# Side-chain replacements in an antibody Fv against filamentous hemagglutinin

The target is filamentous hemagglutinin from Lysinibacillus: MDELANSGVKYNPNDVVAVTKNADGKIVWLENGNSQAGFNHILNHADEFATKGINQSQLPEFITKAVSEGKIVGYQGKGTGRPIYEINFNGQTQRVAITTGSNGFIVGANPVSIK

The starting Fv, numbered sequentially along each chain: VH: EVQLQESGPGLVQPSQSLSITCTVSGFSLNDVFVHWVRQSPGKGLEWLGVIDIEDDKNYNAAFISRLSISKDNSKSQVFFKMNSLQTNDTAIYFCVRIDIRTGLLLYWGQGTLVTVSA VL: DVLMTQTPLSLPVSLGDQASISCRSSQTLVNKYGNTFLEWYLQKPGQSPKLLIYKVSNRYSGVPDRFSGSGSGTDFTLKISRVEAADLGVYYCFQQYNSRFTFGGGTKLEIK

The predicted pose of the binder on its target:
Amino acid sequence: MDELANSGVKYNPNDVVAVTKNADGKIVWLENGNSQAGFNHILNHADEFATKGINQSQLPEFITKAVSEGKIVGYQGKGTGRPIYEINFNGQTQRVAITTGSNGFIVGANPVSIK
Amino acid sequence: EVQLQESGPGLVQPSQSLSITCTVSGFSLNDVFVHWVRQSPGKGLEWLGVIDIEDDKNYNAAFISRLSISKDNSKSQVFFKMNSLQTNDTAIYFCVRIDIRTGLLLYWGQGTLVTVSA
Amino acid sequence: DVLMTQTPLSLPVSLGDQASISCRSSQTLVNKYGNTFLEWYLQKPGQSPKLLIYKVSNRYSGVPDRFSGSGSGTDFTLKISRVEAADLGVYYCFQQYNSRFTFGGGTKLEIK
Repeated sequence: MDELANSGVKYNPNDVVAVTKNADGKIVWLENGNSQAGFNHILNHADEFATKGINQSQLPEFITKAVSEGKIVGYQGKGTGRPIYEINFNGQTQRVAITTGSNGFIVGANPVSIK
Repeated sequence: EVQLQESGPGLVQPSQSLSITCTVSGFSLNDVFVHWVRQSPGKGLEWLGVIDIEDDKNYNAAFISRLSISKDNSKSQVFFKMNSLQTNDTAIYFCVRIDIRTGLLLYWGQGTLVTVSA
Repeated sequence: DVLMTQTPLSLPVSLGDQASISCRSSQTLVNKYGNTFLEWYLQKPGQSPKLLIYKVSNRYSGVPDRFSGSGSGTDFTLKISRVEAADLGVYYCFQQYNSRFTFGGGTKLEIK
């Protein structure tokens, strides 16, 4: 919160769900968002995450840890598409593709199967 | 300055395909979602589909069998193609950039009129 | 799919009147977080649609306070407390529930 406020990035403080820094030290954050971007959008994948053992209440922590601590193991989509992060979470190796806007706004996330 | 401009064929015969190009300026397609909306006298505004920053597409179910949206980020262009046009597809077609954080349809092109007539 | 029904289709008014436009959805628009992504757009003659209201009741930047939105669940209302000539045009409600997007049929606000 304080780091985001000091960054000069435009955000709505009442909607912030989580804030972290990526591997490059840049601020990345998750807002409640809308149907197309942010946490409300990621919740469209809630059942997919639950199948992997990540429940809805854990998603903000999982996503921010993946961005800050995860290893990029590939990319989903065209070119250098969305990064696929790998982390250990709840004792399980998990992969998640995370889309971040150029300003650090977390746009979306979807689970990725290891096999 | 954010701008979107649609370029289409104007007149199309029934059963032919429609192709519209949306050329954008003042922003990068790498950072935005682009929606397509049409407006007809019979139905007003009608949402058609969206392409996101990762080239994933979501289409109106009524159009999914004949609609294709794509883009070329290096050319700053979004492409709309719809097959098997009929006279009730006559409309003004818009490309629309959203504000990604709010999901709001804030930046509309001027629209291009497409008339489907034998 | 979510259907959006607007009433009336045409709303004749005199300048200075209050106007009220209704939008009803075929299902609740409240998501798991209690948010409702329901918007109102105005399209003036010869122009592209412009945002007025988002999240049911929030005026977009620059929108006069004579515009107000209200409602919940399936029933939503746009009110104009004192109609001006600049307010004439077609009003559309728009919903974004679970990546489904639907405009209402439109309401033409016009002079009697």

Every structure and binding outcome here comes from computation, and nothing has been measured.

## Variant 1

VH Glu54Asn + VH Gly103Ala underperforms the starting design in silico. In the parent sequence, VH Glu54 forms a salt bridge with target Arg82 and hydrogen-bonds to target Thr99, while the VH Gly103 backbone bonds to target Gln36. The variant has no reliable pose, so lost charge and crowding are only possible explanations.

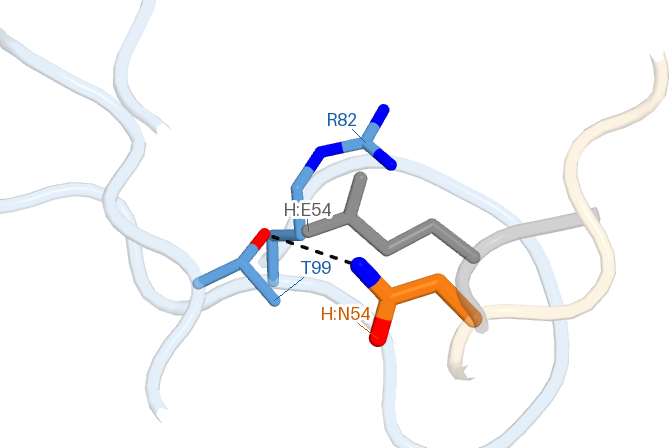
VH Glu54Asn near target Arg82 and Thr99, with the old side chain gray, the new one orange and target residues blue. The close-ups each come from a single predicted structure, whose polar contacts are dashed; some don't hold up in repeat predictions, and the text doesn't count them.

## Variant 2

VH Asp56Asn + VL Phe101Trp is a predicted loss. VH Asp56 normally pairs with target Arg82, and VL Phe101 rests against target Gln36. Neutralizing the first or enlarging the second could hurt, but the modelled complex is too uncertain to say which.

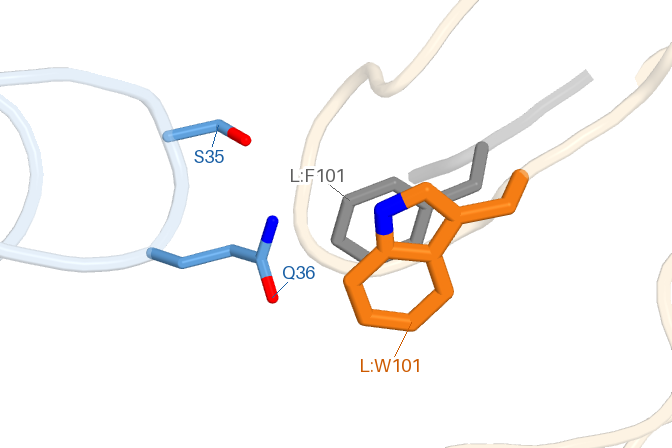
VL Phe101Trp beside target Ser35 and Gln36.

## Variant 3

VH Phe33His + VH Arg101Met is expected to be a stronger binder and becomes the parent sequence. Histidine stays against target Gln36 and adds a hydrogen bond to its backbone, though it leaves target Val107. Methionine gives up arginine's contacts with target Lys10, Tyr11 and Glu31, the last a salt bridge, and lies against target Trp29 and Phe105.

A flexible, nonpolar side chain plausibly suits those aromatic rings, but either replacement could be responsible.

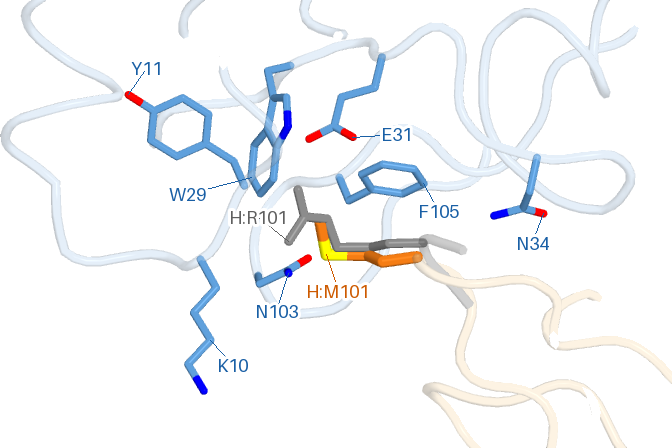
VH Arg101Met among target Tyr11, Trp29, Glu31 and Phe105.

## Variant 4

For VH Asp31Leu + VH Ile98Gln, the predicted effect is strongly negative. VH Asp31 hydrogen-bonds to both the backbone and side chain of target Ser102, whereas VH Ile98 only grazes target Gln36. Leucine's side chain cannot supply those bonds, which may explain the result, although no dependable pose emerges to check this.

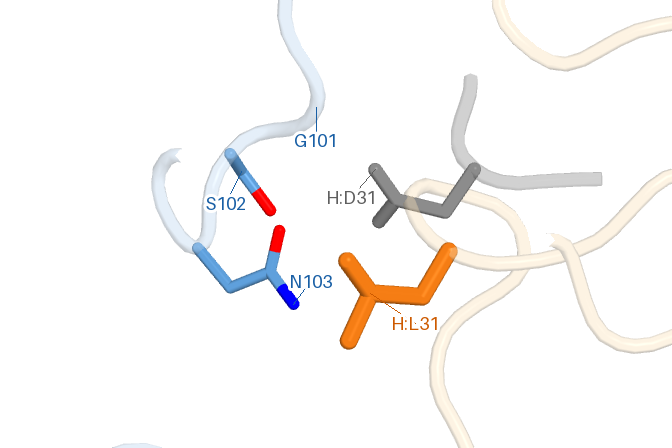
VH Asp31Leu beside target Gly101, Ser102 and Asn103.

## Variant 5

VH His33Gln + VL Tyr33Asn is predicted to be harmless but no better, and is not kept. VL Asn33 retains tyrosine's contact with target Leu43 and adds hydrogen bonds to target Asn32 and Asn40. Meanwhile, VH positions 33, 35 and 103 lose their hydrogen bonds to target Gln36. Gains on one chain may cancel losses on the other.

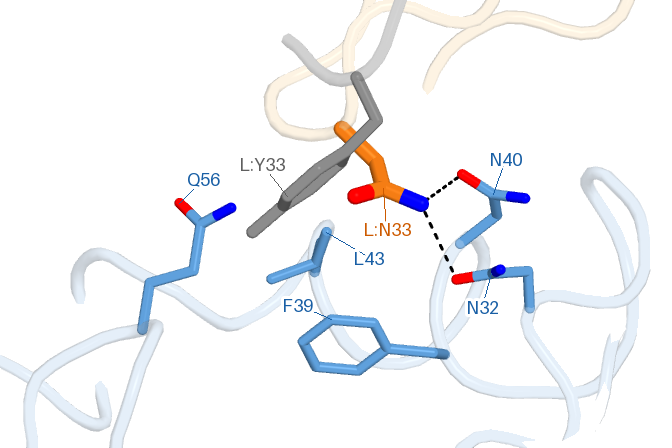
VL Tyr33Asn among target Asn32, Phe39, Asn40 and Leu43.

## Variant 6

VH Gly103Ala + VL Asn35Asp gives a large predicted loss, and the Fv cannot be placed with confidence. VL Asn35 only brushes target Asn40 in the parent sequence, while the VH Gly103 backbone bonds to target Gln36. Alanine again comes under suspicion, though the added charge could also matter.

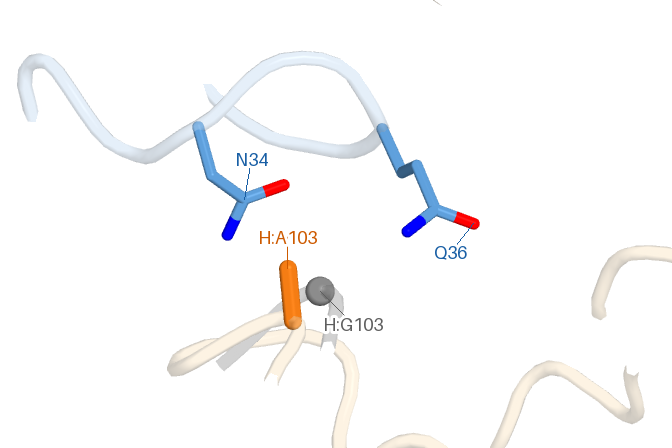
VH Gly103Ala near target Asn34 and Gln36.

## Variant 7

VH Thr102Asn + VH Gly103Leu underperforms badly in silico. The threonine has little contact to lose, just a light touch on target Asn34. There is no trustworthy pose, but leucine may be too bulky to let the CDR-H3 backbone reach target Gln36.

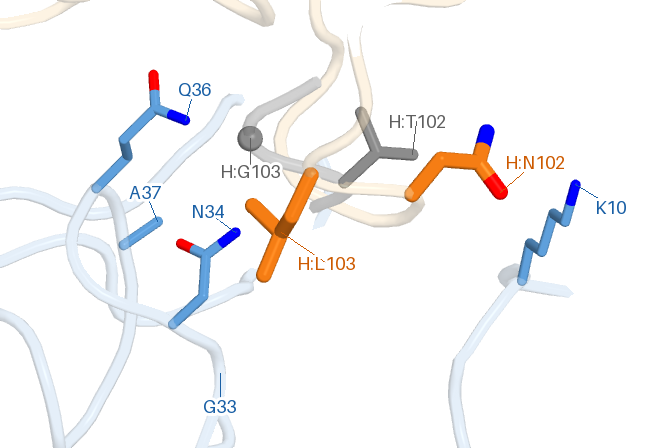
VH Thr102Asn + VH Gly103Leu near target Asn34, Gln36 and Ala37.

## Variant 8

VL Tyr33Val is predicted to be helpful and is carried forward. Valine keeps the contact with target Leu43 and drops the one with target Gln56, while nearby VL Asn31 gains a hydrogen bond to target Asn40. The benefit belongs to this lone replacement, perhaps because a compact aliphatic group lets CDR-L1 settle better against the target helix.

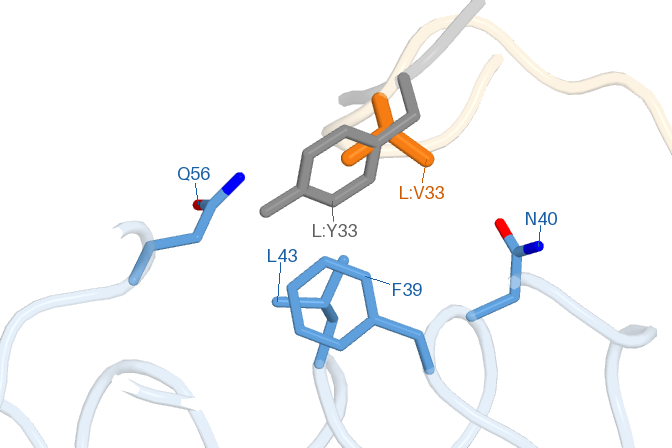
VL Tyr33Val with target Phe39, Asn40, Leu43 and Gln56.

## Variant 9

VH Glu54Gln + VH Met101Leu + VL Phe37Thr is expected to be a weaker binder. Glutamine loses the salt bridge to target Arg82. Leucine still meets target Phe105 but misses target Tyr11 and Trp29, both of which methionine reaches in the current parent sequence. Threonine abandons the ring's contacts with target Asn34, Ser35 and Asn40. Each replacement gives something up, so the blame cannot be assigned.

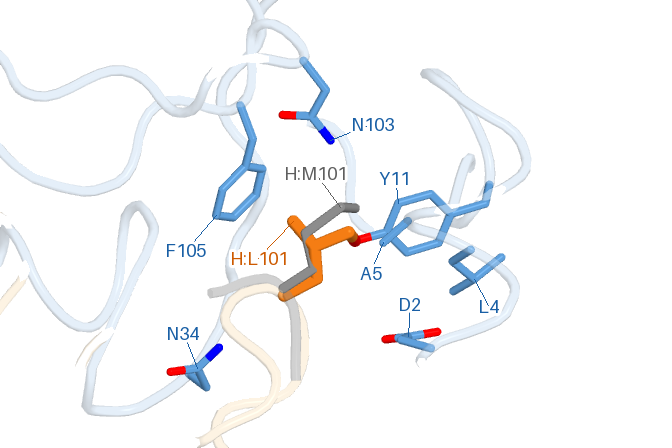
VH Met101Leu near target Tyr11, Asn34 and Phe105.

## Variant 10

VH Gly103Ser + VL Gln96Ala is predicted to be very harmful. Both positions lose their hydrogen bonds to target Gln36, and alanine merely skims target Ser35, to which glutamine also bonds. VL Phe37 comes away from target Ser35 and Asn40 as well. The hold on this target loop appears to loosen from both chains at once.

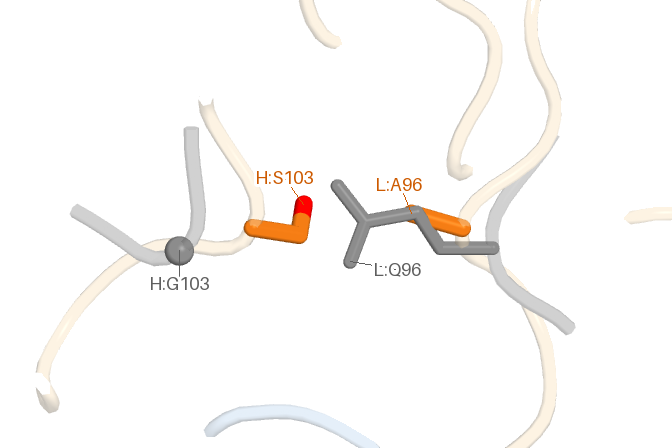
VH Gly103Ser + VL Gln96Ala, with the old binder overlaid on the new pose and no target residue near enough to draw.

## Variant 11

VH Glu54Gln + VL Val33Leu outperforms the parent sequence in silico and takes its place. Glutamine trades the salt bridge to target Arg82 and the bond to target Thr99 for hydrogen bonds to the backbone of target Gly81 and Arg82. Neighboring VH Asp55 picks up a salt bridge with target Lys78.

Leucine extends valine's contact with target Leu43 to target Phe39 and Asn40. Fuller coverage of the helix is a plausible benefit, but the two contributions are not separated.

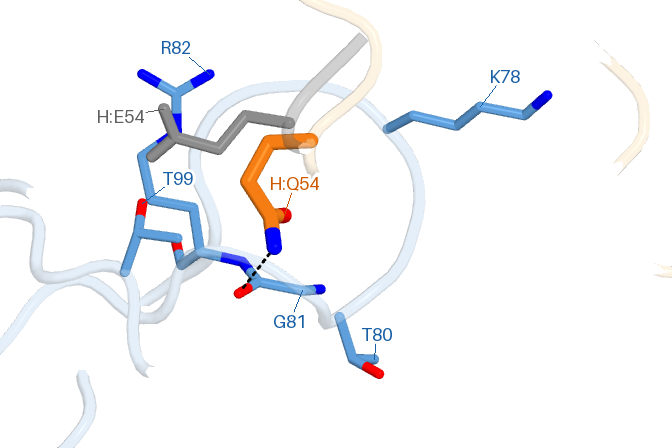
VH Glu54Gln among target Lys78, Gly81, Arg82 and Thr99.

## Variant 12

The predicted effect of VH Thr102Ser is neutral, and threonine stays. Either residue makes only glancing contact with target Asn34, so the methyl group seems dispensable. The salt bridge from VH Asp55 to target Lys78 disappears at no evident cost.

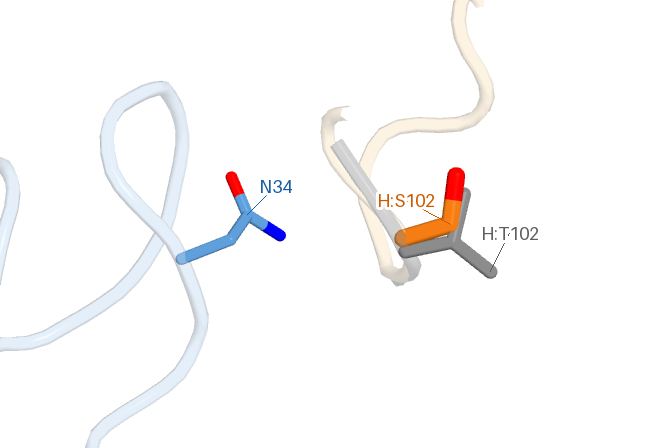
VH Thr102Ser beside target Asn34.

## Variant 13

VH Asp56Thr + VL Leu33Tyr comes out as a predicted loss. Threonine forfeits the salt bridge to target Arg82. Tyrosine bonds to the backbone of target Leu43 and reaches target Gln56, but lacks leucine's contacts with target Phe39 and Asn40. The result agrees with variants 2 and 8, so both replacements may contribute.

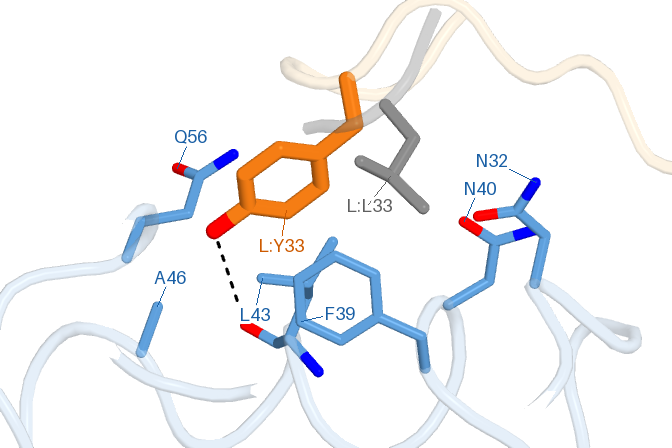
VL Leu33Tyr among target Phe39, Asn40, Leu43 and Gln56.

## Variant 14

With VH Asp31His + VL Gln96Ser, the Fv is expected to be a much weaker binder. The aspartate ordinarily bonds to target Ser102, and the glutamine to target Ser35 and Gln36. Histidine may fit poorly and serine may be too short, but without a credible pose both ideas remain conjecture.

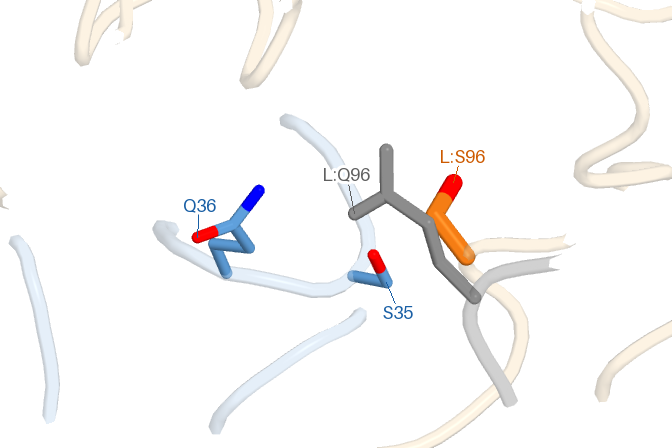
VL Gln96Ser beside target Ser35 and Gln36.

## Variant 15

VL Phe37Val has a strongly negative predicted effect. Phenylalanine lies across target Asn34, Ser35 and Asn40, whereas valine finds no lasting contact. Hydrophobicity alone seems insufficient. As threonine in variant 9 also suggests, this position probably needs the reach and broad face of the ring.

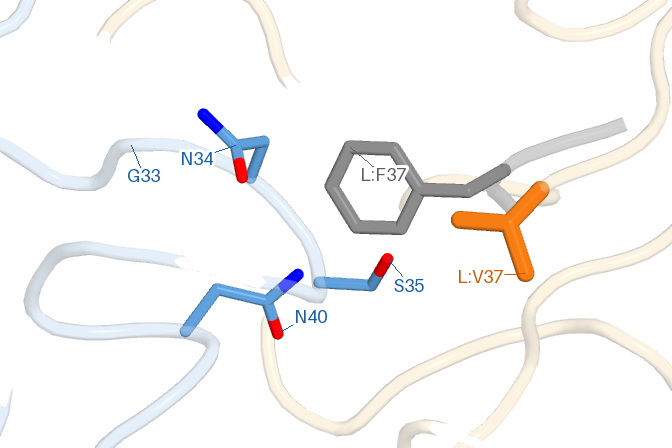
VL Phe37Val near target Asn34, Ser35 and Asn40.

## Variant 16

VH Gly103Asn + VL Asn98His underperforms by a wide margin in silico, leaving the binding mode unresolved. VL Asn98 scarcely meets target Asn44 in the parent sequence. The likelier cause is therefore disruption of the glycine's backbone bond to target Gln36.

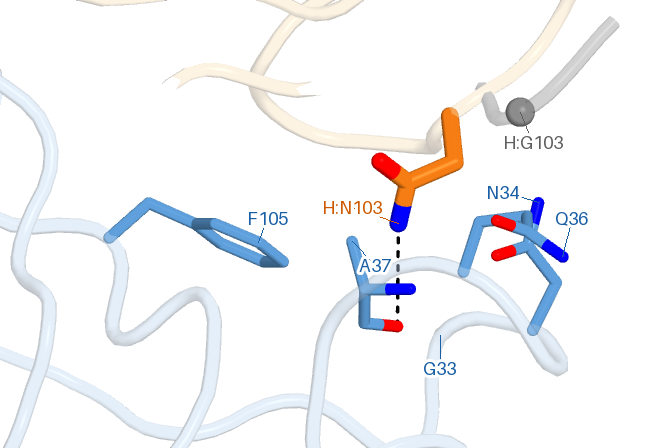
VH Gly103Asn among target Asn34, Gln36, Ala37 and Phe105.

## Variant 17

VH Ile98Val + VL Lys32Arg + VL Ser99Asp yields a predicted gain and is kept. Arginine preserves lysine's contacts with target Leu43 and Ala46, adds a salt bridge to target Asp47, and bonds through its own backbone to target Gln56. VH position 98 still just grazes target Gln36, and VL position 99 still bonds to target Asn44. The visible change is at the arginine, although its effect is not isolated.

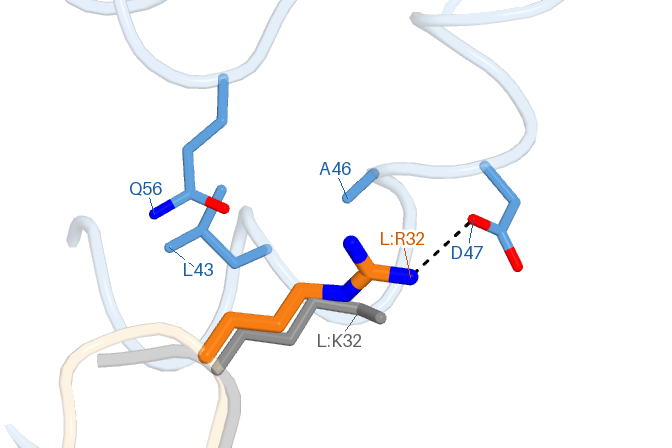
VL Lys32Arg with target Leu43, Ala46, Asp47 and Gln56.

## The resulting Fv

Variant 17 is the best design overall and far outperforms the start in silico. It carries VH Phe33His + Glu54Gln + Ile98Val + Arg101Met and VL Lys32Arg + Tyr33Leu + Ser99Asp.

Its sequence: VH: EVQLQESGPGLVQPSQSLSITCTVSGFSLNDVHVHWVRQSPGKGLEWLGVIDIQDDKNYNAAFISRLSISKDNSKSQVFFKMNSLQTNDTAIYFCVRVDIMTGLLLYWGQGTLVTVSA VL: DVLMTQTPLSLPVSLGDQASISCRSSQTLVNRLGNTFLEWYLQKPGQSPKLLIYKVSNRYSGVPDRFSGSGSGTDFTLKISRVEAADLGVYYCFQQYNDRFTFGGGTKLEIK

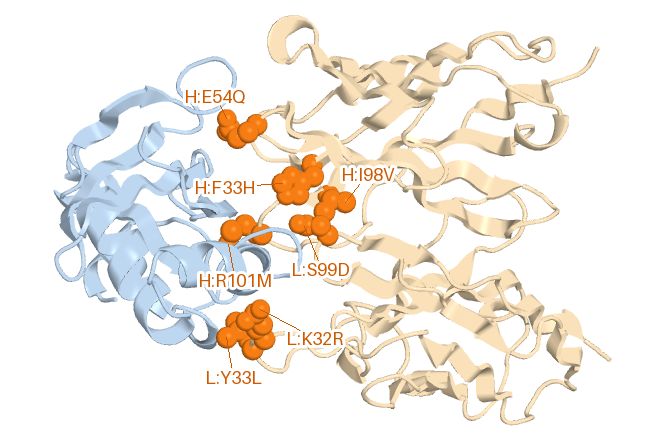
The final complex, with the target pale blue, the binder pale orange and side chains that differ from the start as orange spheres.

## What this target wants from a binder

The predictions favor a close grip on the target loop from Asn34 to Gln36. Hydrogen bonds come from VH His33, VH His35, VL Gln96 and the backbones of VH Ile100 and Gly103, while VL Phe37 and Phe101 provide aromatic surfaces.

Around that center, they favor an aliphatic residue over tyrosine at VL 33, against target Leu43. The best models also have methionine at VH 101 against target Trp29 and Phe105, aspartates at VH 31 and 56 for target Ser102 and Arg82, and arginine at VL 32 for target Asp47. VH 54 can do without its charge when it is glutamine, and VH 102 tolerates serine.

The clearest thing to avoid is shrinking VL Phe37. Every variant replacing VH Gly103, VH Asp31, VH Asp56 or VL Gln96 is also a predicted loss. Those replacements always come with another, so their individual costs are uncertain, but the predictions favor leaving these residues in place.